The starting design is an antibody Fv with these chains: VH: EVQLQQSGAELVKPGASVKISCKASGYDFTEYFMNWVKQSRGKSLEWIGYILPLIDFTNYNQRFKGKATLTVDKSSSTAYIQLNSLTSEDSAVYYCARSRYDARSGMDYWGQGTSVTVSS VL: DIVMTQTTSSLSASLGDRVTISCRASQDIDNYLNWYQQKPDGTVKLLLYYASKLQSGVPSRFSGSGSGTDYSLTISNLEPEDIATYYCQQSDSRPPTFGGGTKLEIK

It sits against a halobacterial output domain-containing protein from Halopelagius: MNSPNENSNYRPSVAVVEHVAEHLDSDPLALKPLSNAIDPDVLDTFAETGSVAPDSELRFSYLGCDVVVFGDGRVQLSQADDAGDSSDRDE

The two are predicted to dock like this:
Amino acid sequence: MNSPNENSNYRPSVAVVEHVAEHLDSDPLALKPLSNAIDPDVLDTFAETGSVAPDSELRFSYLGCDVVVFGDGRVQLSQADDAGDSSDRDE
Amino acid sequence: EVQLQQSGAELVKPGASVKISCKASGYDFTEYFMNWVKQSRGKSLEWIGYILPLIDFTNYNQRFKGKATLTVDKSSSTAYIQLNSLTSEDSAVYYCARSRYDARSGMDYWGQGTSVTVSS
Amino acid sequence: DIVMTQTTSSLSASLGDRVTISCRASQDIDNYLNWYQQKPDGTVKLLLYYASKLQSGVPSRFSGSGSGTDYSLTISNLEPEDIATYYCQQSDSRPPTFGGGTKLEIK
């Protein structure tokens, strides 16, 4: 259900830009376009209901951030994997 | 090892259609873009478009809309390009090439190319 | 469309030489630039991505530099297997576009 009064029109592509802007302490409008890193329509199609399993992952880099988009539309910045999953491991 | 094996050379008449295959092995076919690239004799490379097999998503260079159709068969890990209404301008070598979702990664593995000759 | 220009279409060099191949974009592409090698038999291989990052399996004698609109591929210590045509390609904007190629020959 996507009525204007019930919520914002959630799109993973918009959420990625917002998460990265927050992480970088920057204005989302000042960021380089997401289309430089990945086709935004791929992200939004990937996360449509019924497209893939909810825990399916789509990983890419954007403005130095490691981004994960899940099949249910969740967005995470996966910086810990680079720092904690090196040959040294966090264990 | 990642391999992209393309179908053989085609000699076709003007106005006909041709369908080129690209069989992938050595990786998860559904999780990478499959790009198609055209190289006319003595000229540079032109990006035609890509398909993401996982979700059947396509994106085309505007120049090739109506000319090219990209499809996949996930069960055989094979990508296809169909070229319609062929003219001498379509004579070229056509490559399939894999890429990650990330635009920084480039097209990291290429098929051997398929020569298409359109002769009157 | 972003136009990629490789002014030098053909380059001759001797074994062991250091050669530099230039590529210019019609607008700032923010290091979203890849380099490809095409052998005479048509085989194509990614050498560098994101202007300067070396693709796995590519010898370290290949390197990339540049920013903005001007980029370069450098081959140190030229070897016979480096006879090829080299293409730059931008991925900053759709459609991705290629330079015209620089054919490298050994004299």

All structures and outcomes here are computed predictions, and none comes from an experiment. H: and L: mark the antibody's heavy and light chains, each numbered sequentially, while target residues carry no prefix.

H:F33, H:L54, H:I55 and H:F57 cover a largely nonpolar patch around V42, T45 and F46. In CDR-H3, H:Y101 rests on I38 and L58, and H:D102 hydrogen-bonds to S61. The acidic D39 has hydrogen bonds with H:Y50 and H:N59 and a salt bridge with L:R94. The light chain also reaches K32 and N36. Each mutant is built on the best design so far, the incumbent.

## Mutant 1

The swaps are A to F at position H:103 and D to Y at L:92. The alanine only grazes N36 and A37, and the aspartate hydrogen-bonds to N36. Predicted binding is better than that of the starting design, and both swaps carry forward.

H:F103 lies along N36 through D39 and makes a backbone-to-backbone hydrogen bond with A37. L:Y92 rests on N36, with a backbone hydrogen bond, while L:R94 trades its D39 salt bridge for a bond to the S35 backbone. Greater buried surface probably helps, though neither swap can be credited alone.

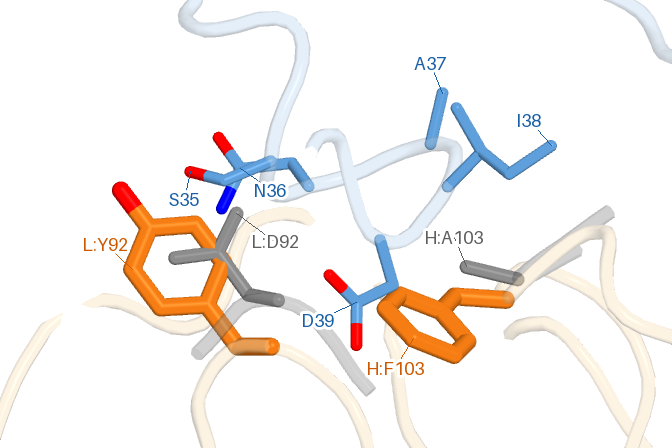
A to F at H:103 and D to Y at L:92 beside S35 through D39, with old side chains gray, new ones orange and target residues blue. In every panel, a dashed line is a polar contact in that particular model; only those that persist from model to model count as bonds in the text.

## Mutant 2

Y to H at position H:101 changes the ring on I38 and L58, and D to E at L:30 lengthens the acid paired with K32. Relative to the incumbent, this mutant is predicted to bind about the same, and it is not kept.

Histidine touches the same two residues, and glutamate retains the salt bridge while leaning on K32. Both seem to do their predecessors' jobs.

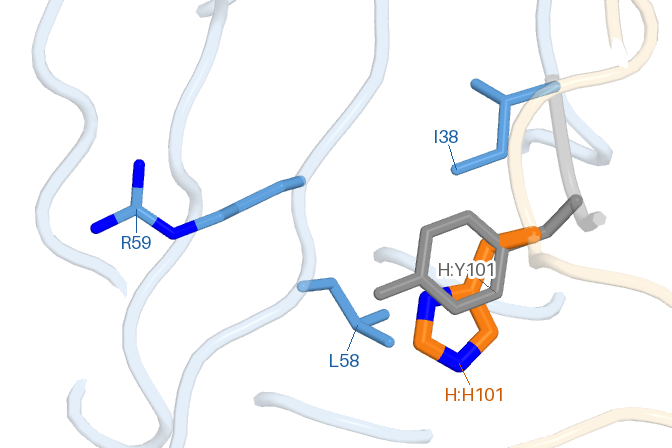
Y to H at H:101, with I38, L58 and R59.

## Mutant 3

Y to L at position H:32, which has no stable target contact, comes with F to R at H:103, the ring spanning N36 through D39. Predicted binding strength shrinks sharply.

The antibody shifts. H:R103 reaches N36 and the S35 backbone but gives up A37 through D39, and H:D102 loses its bond to S61. A flexible, charged side chain appears to cover this stretch poorly.

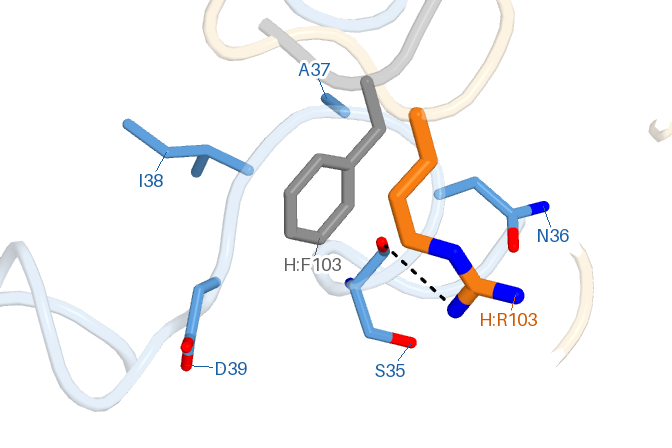
F to R at H:103, with S35 through D39.

## Mutant 4

This mutant combines F to G at position H:57, Y to F at H:101 and D to E at L:30. H:F57 covers D39, D41, V42 and T45, H:Y101 meets I38 and L58, and L:D30 pairs with K32. Computed binding is far worse than the incumbent's.

No reliable bound arrangement emerges. Glycine is the natural suspect, since it removes a ring with broad contacts, but its effect is not isolated.

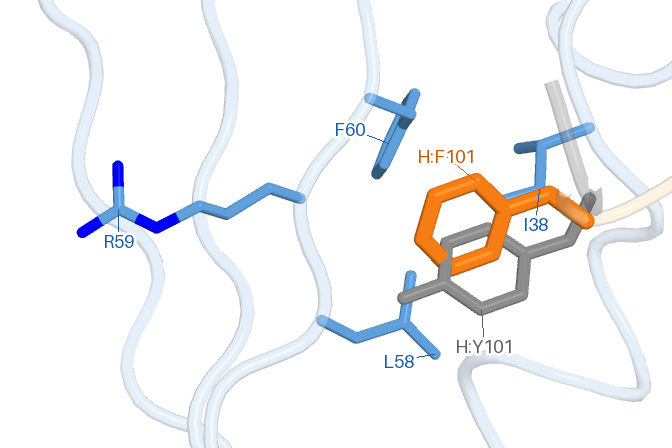
Y to F at H:101, overlaid on the incumbent's pose near I38 and L58 through F60.

## Mutant 5

Y to W at position H:50 replaces a hydrogen-bond partner of D39, and Y to F at H:101 takes the hydroxyl off the ring on I38 and L58. Relative to the incumbent, the pair is expected to bind worse.

H:F101 keeps both contacts. H:W50 touches V42 instead of bonding to D39, and H:F57 also loses D39, so poorer engagement of that acid may be the cost.

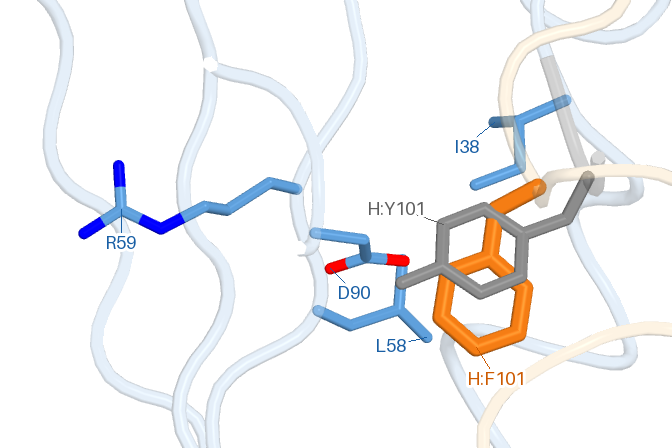
Y to F at H:101, with I38, L58, R59 and D90.

## Mutant 6

The swaps are I to N at position H:55, which lies against T45 and F46, and R to K at L:94, which bonds to the S35 backbone. Modelled binding strength falls steeply.

The antibody cannot be placed with confidence. Polar asparagine plausibly suits F46 poorly, although the lysine may contribute.

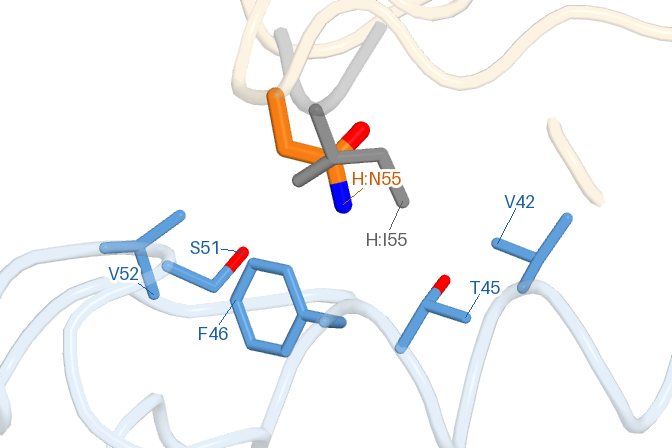
I to N at H:55, with V42, T45, F46, S51 and V52.

## Mutant 7

F to W at position H:33 enlarges the ring on V42, while Y to H at L:92 shrinks a ring on N36. Predicted binding is much worse than the incumbent's.

The pose is too uncertain for contacts to explain the loss or assign it to either swap.

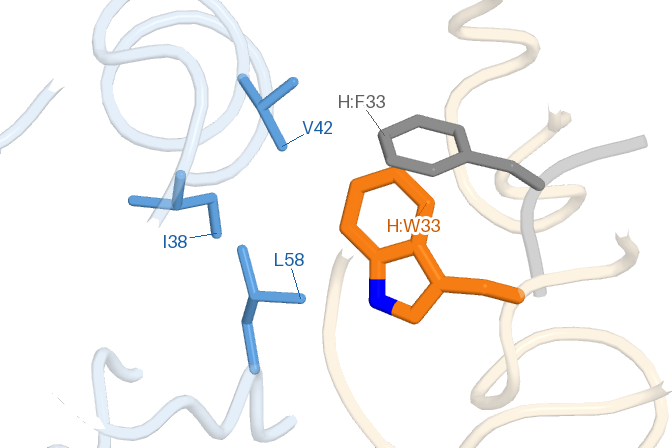
F to W at H:33, with I38, V42 and L58.

## Mutant 8

Here E to Y at position H:31 joins F to N at H:57 and Y to Q at L:92. H:E31 has no lasting contact, H:F57 spans D39, D41, V42 and T45, and L:Y92 meets N36. Relative to the incumbent, this mutant is computed to bind far worse.

There is no dependable pose. Replacing two contacting rings with smaller amides probably sacrifices packing.

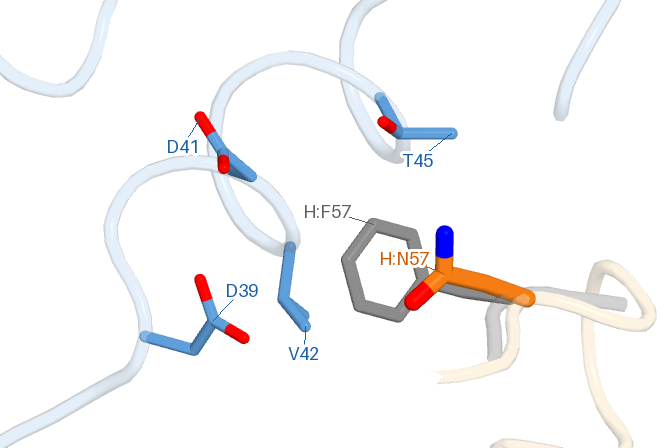
F to N at H:57, overlaid on the incumbent's pose near D39, D41, V42 and T45.

## Mutant 9

CDR-H3 takes R to S at position H:100, D to Q at H:102 and F to M at H:103. The arginine has no stable contact, the aspartate touches F60 and bonds to the S61 backbone, and the ring covers N36 through D39. Expected binding strength shrinks.

H:Q102 only brushes A37 and S61, H:M103 retains just N36, and L:Y92 lets go of N36. L:R94 regains its D39 salt bridge, apparently too little to offset the loop's looser fit.

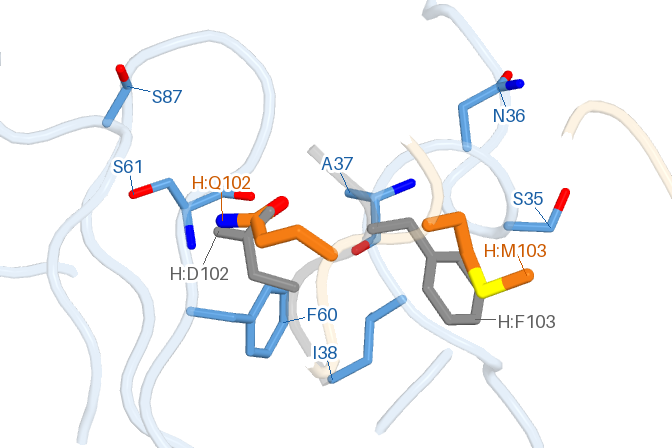
F to M at H:103 and D to Q at H:102, with S35 through I38, F60 and S61.

## Mutant 10

The swaps are N to K at position H:59, which now scarcely reaches D39, and R to P at H:104, which grazes S61. Predicted binding is better than the incumbent's, and both swaps carry forward.

H:K59 forms salt bridges with D39 and D41, while the proline has no stable contact. The pose shifts: H:Y101 gains a bond to the R59 backbone, H:D102 loses its bond to S61, H:L54 leaves V52 and H:F103 leaves D39. A positive charge between two acids is an attractive explanation, but proline may also help by stiffening CDR-H3.

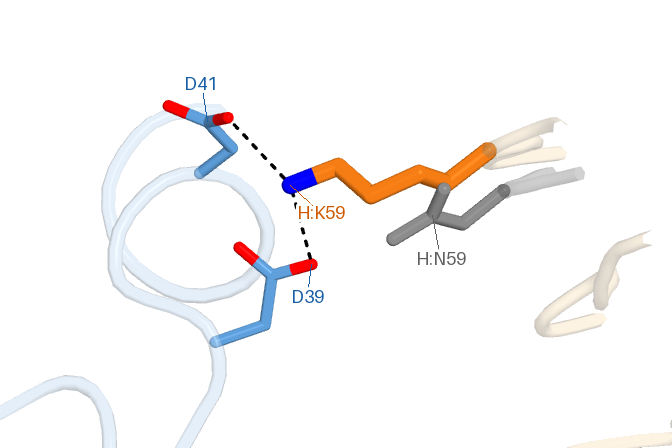
N to K at H:59, with D39 and D41.

## Mutant 11

L to F at position H:54 accompanies Y to P at H:101 and Y to W at L:92. H:L54 touches F46, H:Y101 meets I38, L58 and R59, and L:Y92 rests on N36. Relative to the new incumbent, the mutant is predicted to bind far worse.

In a shifted pose, H:F54 adds V52 and L:W92 adds P33. However, H:P101 merely skims A37 and I38, and H:F103 loses its backbone bond to A37. Disruption of CDR-H3 likely outweighs the gains.

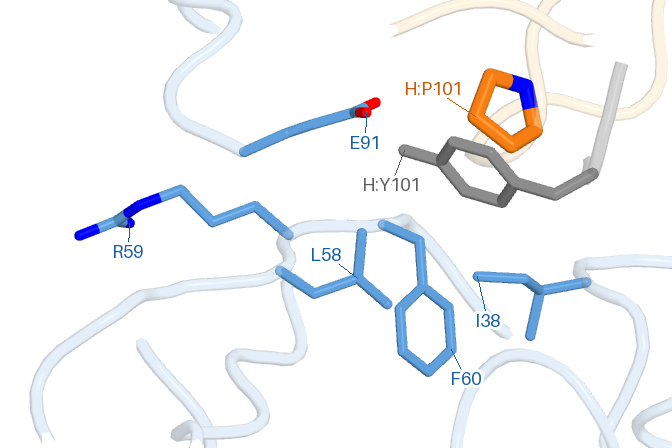
Y to P at H:101, with I38, L58 through F60 and E91.

## Mutant 12

Y to R at position H:50 replaces the tyrosine bonded to D39, and D to L at H:102 replaces the acid resting on F60. Computed binding strength drops greatly.

No trustworthy pose shows why. Leucine offers no side-chain hydrogen bonds to the nearby target backbone, but either swap could be responsible.

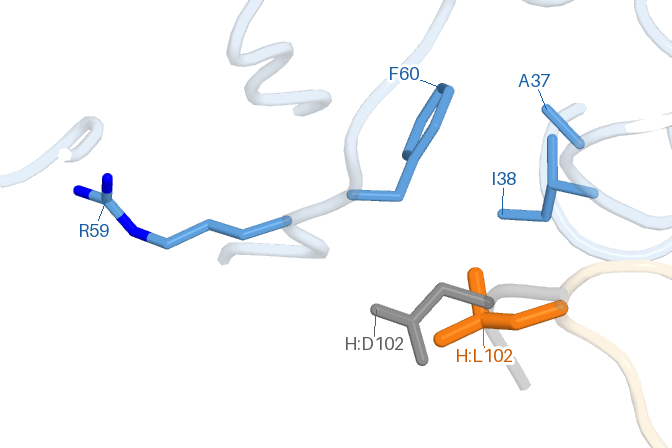
D to L at H:102, with A37, I38, R59 and F60.

## Mutant 13

F to E at position H:33, the ring on V42, comes with two reversions, F to A at H:103 and Y to D at L:92. H:F103 bonds to A37 and touches I38, and L:Y92 touches N36. Modelled binding is worse than the incumbent's.

The pose moves, H:E33 has no stable contact, and L:D92 hardly reaches N36. H:A103 keeps the backbone bond to A37 but loses I38. That bond evidently needs no ring, so lost packing is the likelier cost.

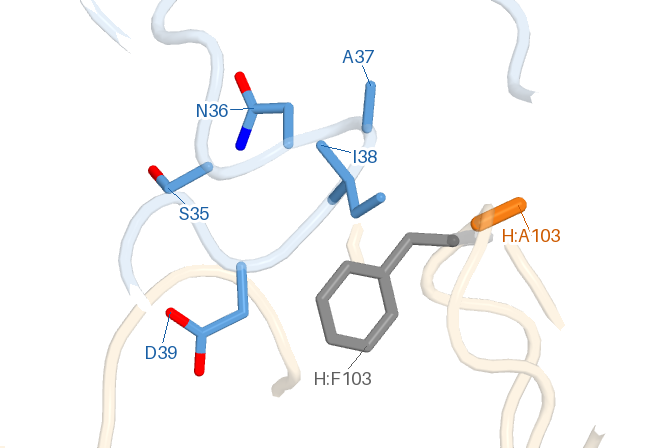
F to A at H:103, with S35 through D39.

## Mutant 14

The swaps are K to M at position H:59, Y to F at H:101 and Y to T at L:92. H:K59 bridges D39 and D41, H:Y101 engages I38, L58 and R59, and L:Y92 meets N36. Relative to the incumbent, this mutant is expected to bind much worse.

Its placement is uncertain. Methionine cannot form salt bridges, which is one plausible cause among the three changes.

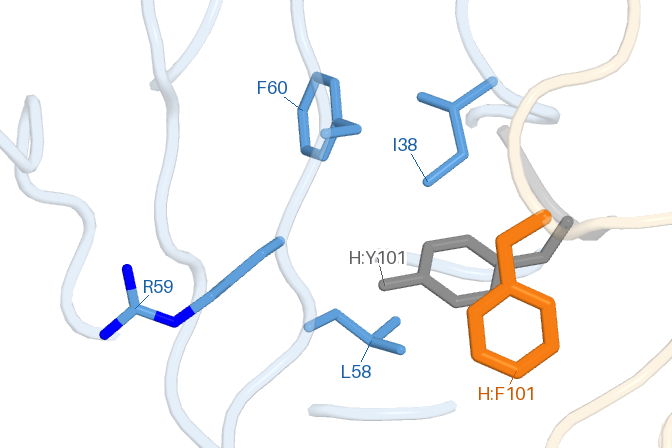
Y to F at H:101, overlaid on the incumbent's pose near I38 and L58 through F60.

## Mutant 15

F to W at position H:33 and L to I at H:54 alter residues lying on V42 and F46, respectively. Predicted binding strength shrinks sharply.

Tryptophan still touches V42, but isoleucine has no stable contact. Both mutants carrying H:W33 fare badly, hinting that it is too bulky, though losing the F46 contact may matter as well. Preserving hydrophobicity does not guarantee preserving shape.

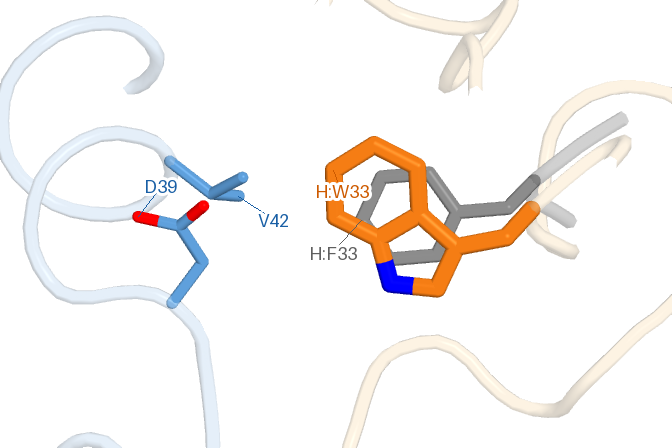
F to W at H:33, with D39 and V42.

## Mutant 16

F to M at position H:103 changes the residue holding A37 and I38, and Y to K at L:32 changes one resting on N36. Computed binding is far worse than the incumbent's.

The antibody shifts, with L:K32 still on N36 and H:M103 only grazing A37. As in mutant 9, flexible methionine seems a poor substitute for the flat ring, although the lysine may share the blame.

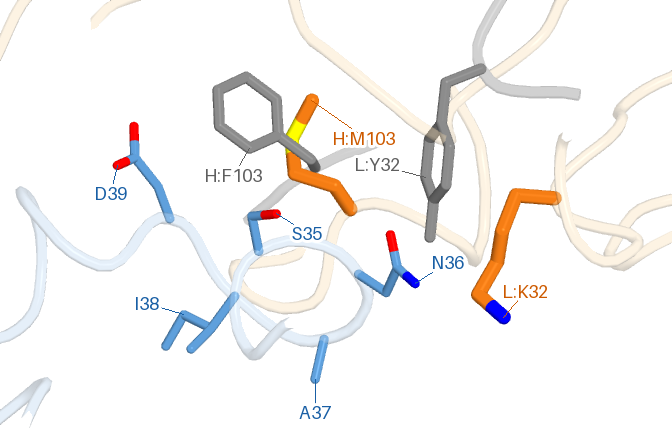
F to M at H:103 and Y to K at L:32, with S35 through D39.

## Mutant 17

Three tyrosines change: Y to T at position H:50, Y to F at H:101 and Y to A at L:92. The first bonds to D39, the second engages I38, L58 and R59, and the third touches N36. Relative to the incumbent, the mutant is predicted to bind far worse.

In the altered pose, H:T50 and L:A92 lack stable contacts, while H:F101 keeps I38 and L58 but loses R59. These losses probably add up.

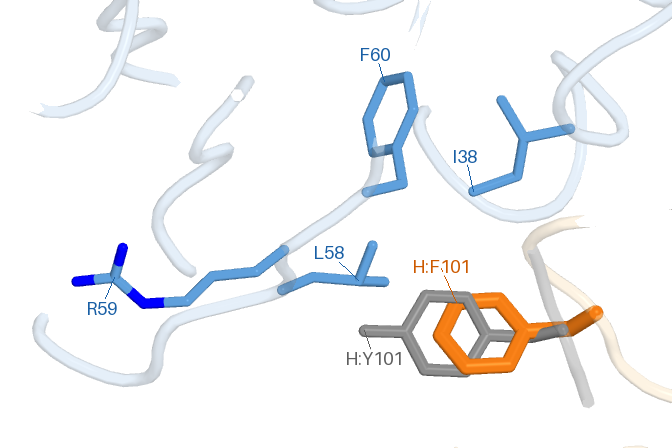
Y to F at H:101, with I38 and L58 through F60.

## Mutant 18

Y to R at position H:50 joins Y to I at H:101 and D to N at H:102. H:Y50 bonds to D39, H:Y101 meets I38, L58 and R59, and H:D102 rests on F60. Predicted binding strength grows, and all three swaps are kept.

H:N102 stays on F60 and hydrogen-bonds to the backbones of A37 and S61. H:I101 holds I38 and L58, while H:R50 only brushes D39. L:Y32 gains a bond to the N36 backbone as L:Y92 loses its contact there. Unlike aspartate, asparagine has a side chain that donates hydrogen bonds, a plausible source of the gain. H:R50 also appears in mutant 12, so the accompanying swaps seem to make the difference.

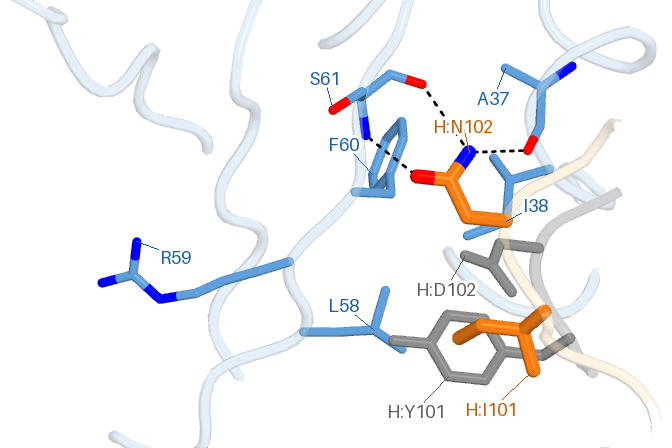
Y to I at H:101 and D to N at H:102, with A37, I38 and L58 through S61.

## What this target wants

Mutant 18 is the best design overall, with predicted binding far better than the start's. It carries H:R50, H:K59, H:I101, H:N102, H:F103, H:P104 and L:Y92.

Its sequence is: VH: EVQLQQSGAELVKPGASVKISCKASGYDFTEYFMNWVKQSRGKSLEWIGRILPLIDFTKYNQRFKGKATLTVDKSSSTAYIQLNSLTSEDSAVYYCARSRINFPSGMDYWGQGTSVTVSS VL: DIVMTQTTSSLSASLGDRVTISCRASQDIDNYLNWYQQKPDGTVKLLLYYASKLQSGVPSRFSGSGSGTDYSLTISNLEPEDIATYYCQQSYSRPPTFGGGTKLEIK

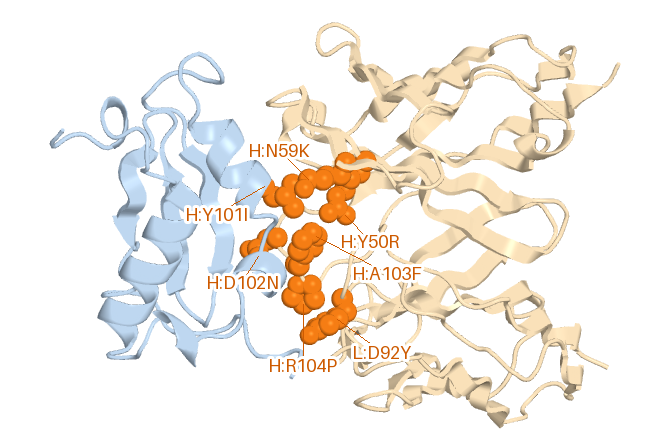
The final complex, with the target pale blue, the binder pale orange and side chains that differ from the start as orange spheres.

The predictions favor nonpolar cover for the helix bearing V42, T45 and F46, supplied by H:F33, H:L52, H:L54, H:I55 and H:F57. Beside it they favor positive charge, with H:K59 pairing with D39 and D41, and L:R94 with D39. In CDR-H3, they favor a side chain at H:101 that packs against I38 and L58 and need not be aromatic, an amide at H:102 that bonds to the target backbone, and phenylalanine at H:103 along N36 through I38. L:Y32 holds N36 from the light chain.

Because swaps come in groups, the cautions are inferences. The predictions disfavor removing the rings at H:57 and H:103, putting tryptophan or glutamate at H:33, making H:55 polar, neutralizing H:59 and placing proline at H:101. Every mutant with H:F101 or a replacement for L:Y92 also loses, but companion swaps may explain this, especially as L:Y92 has no stable contact in the final complex.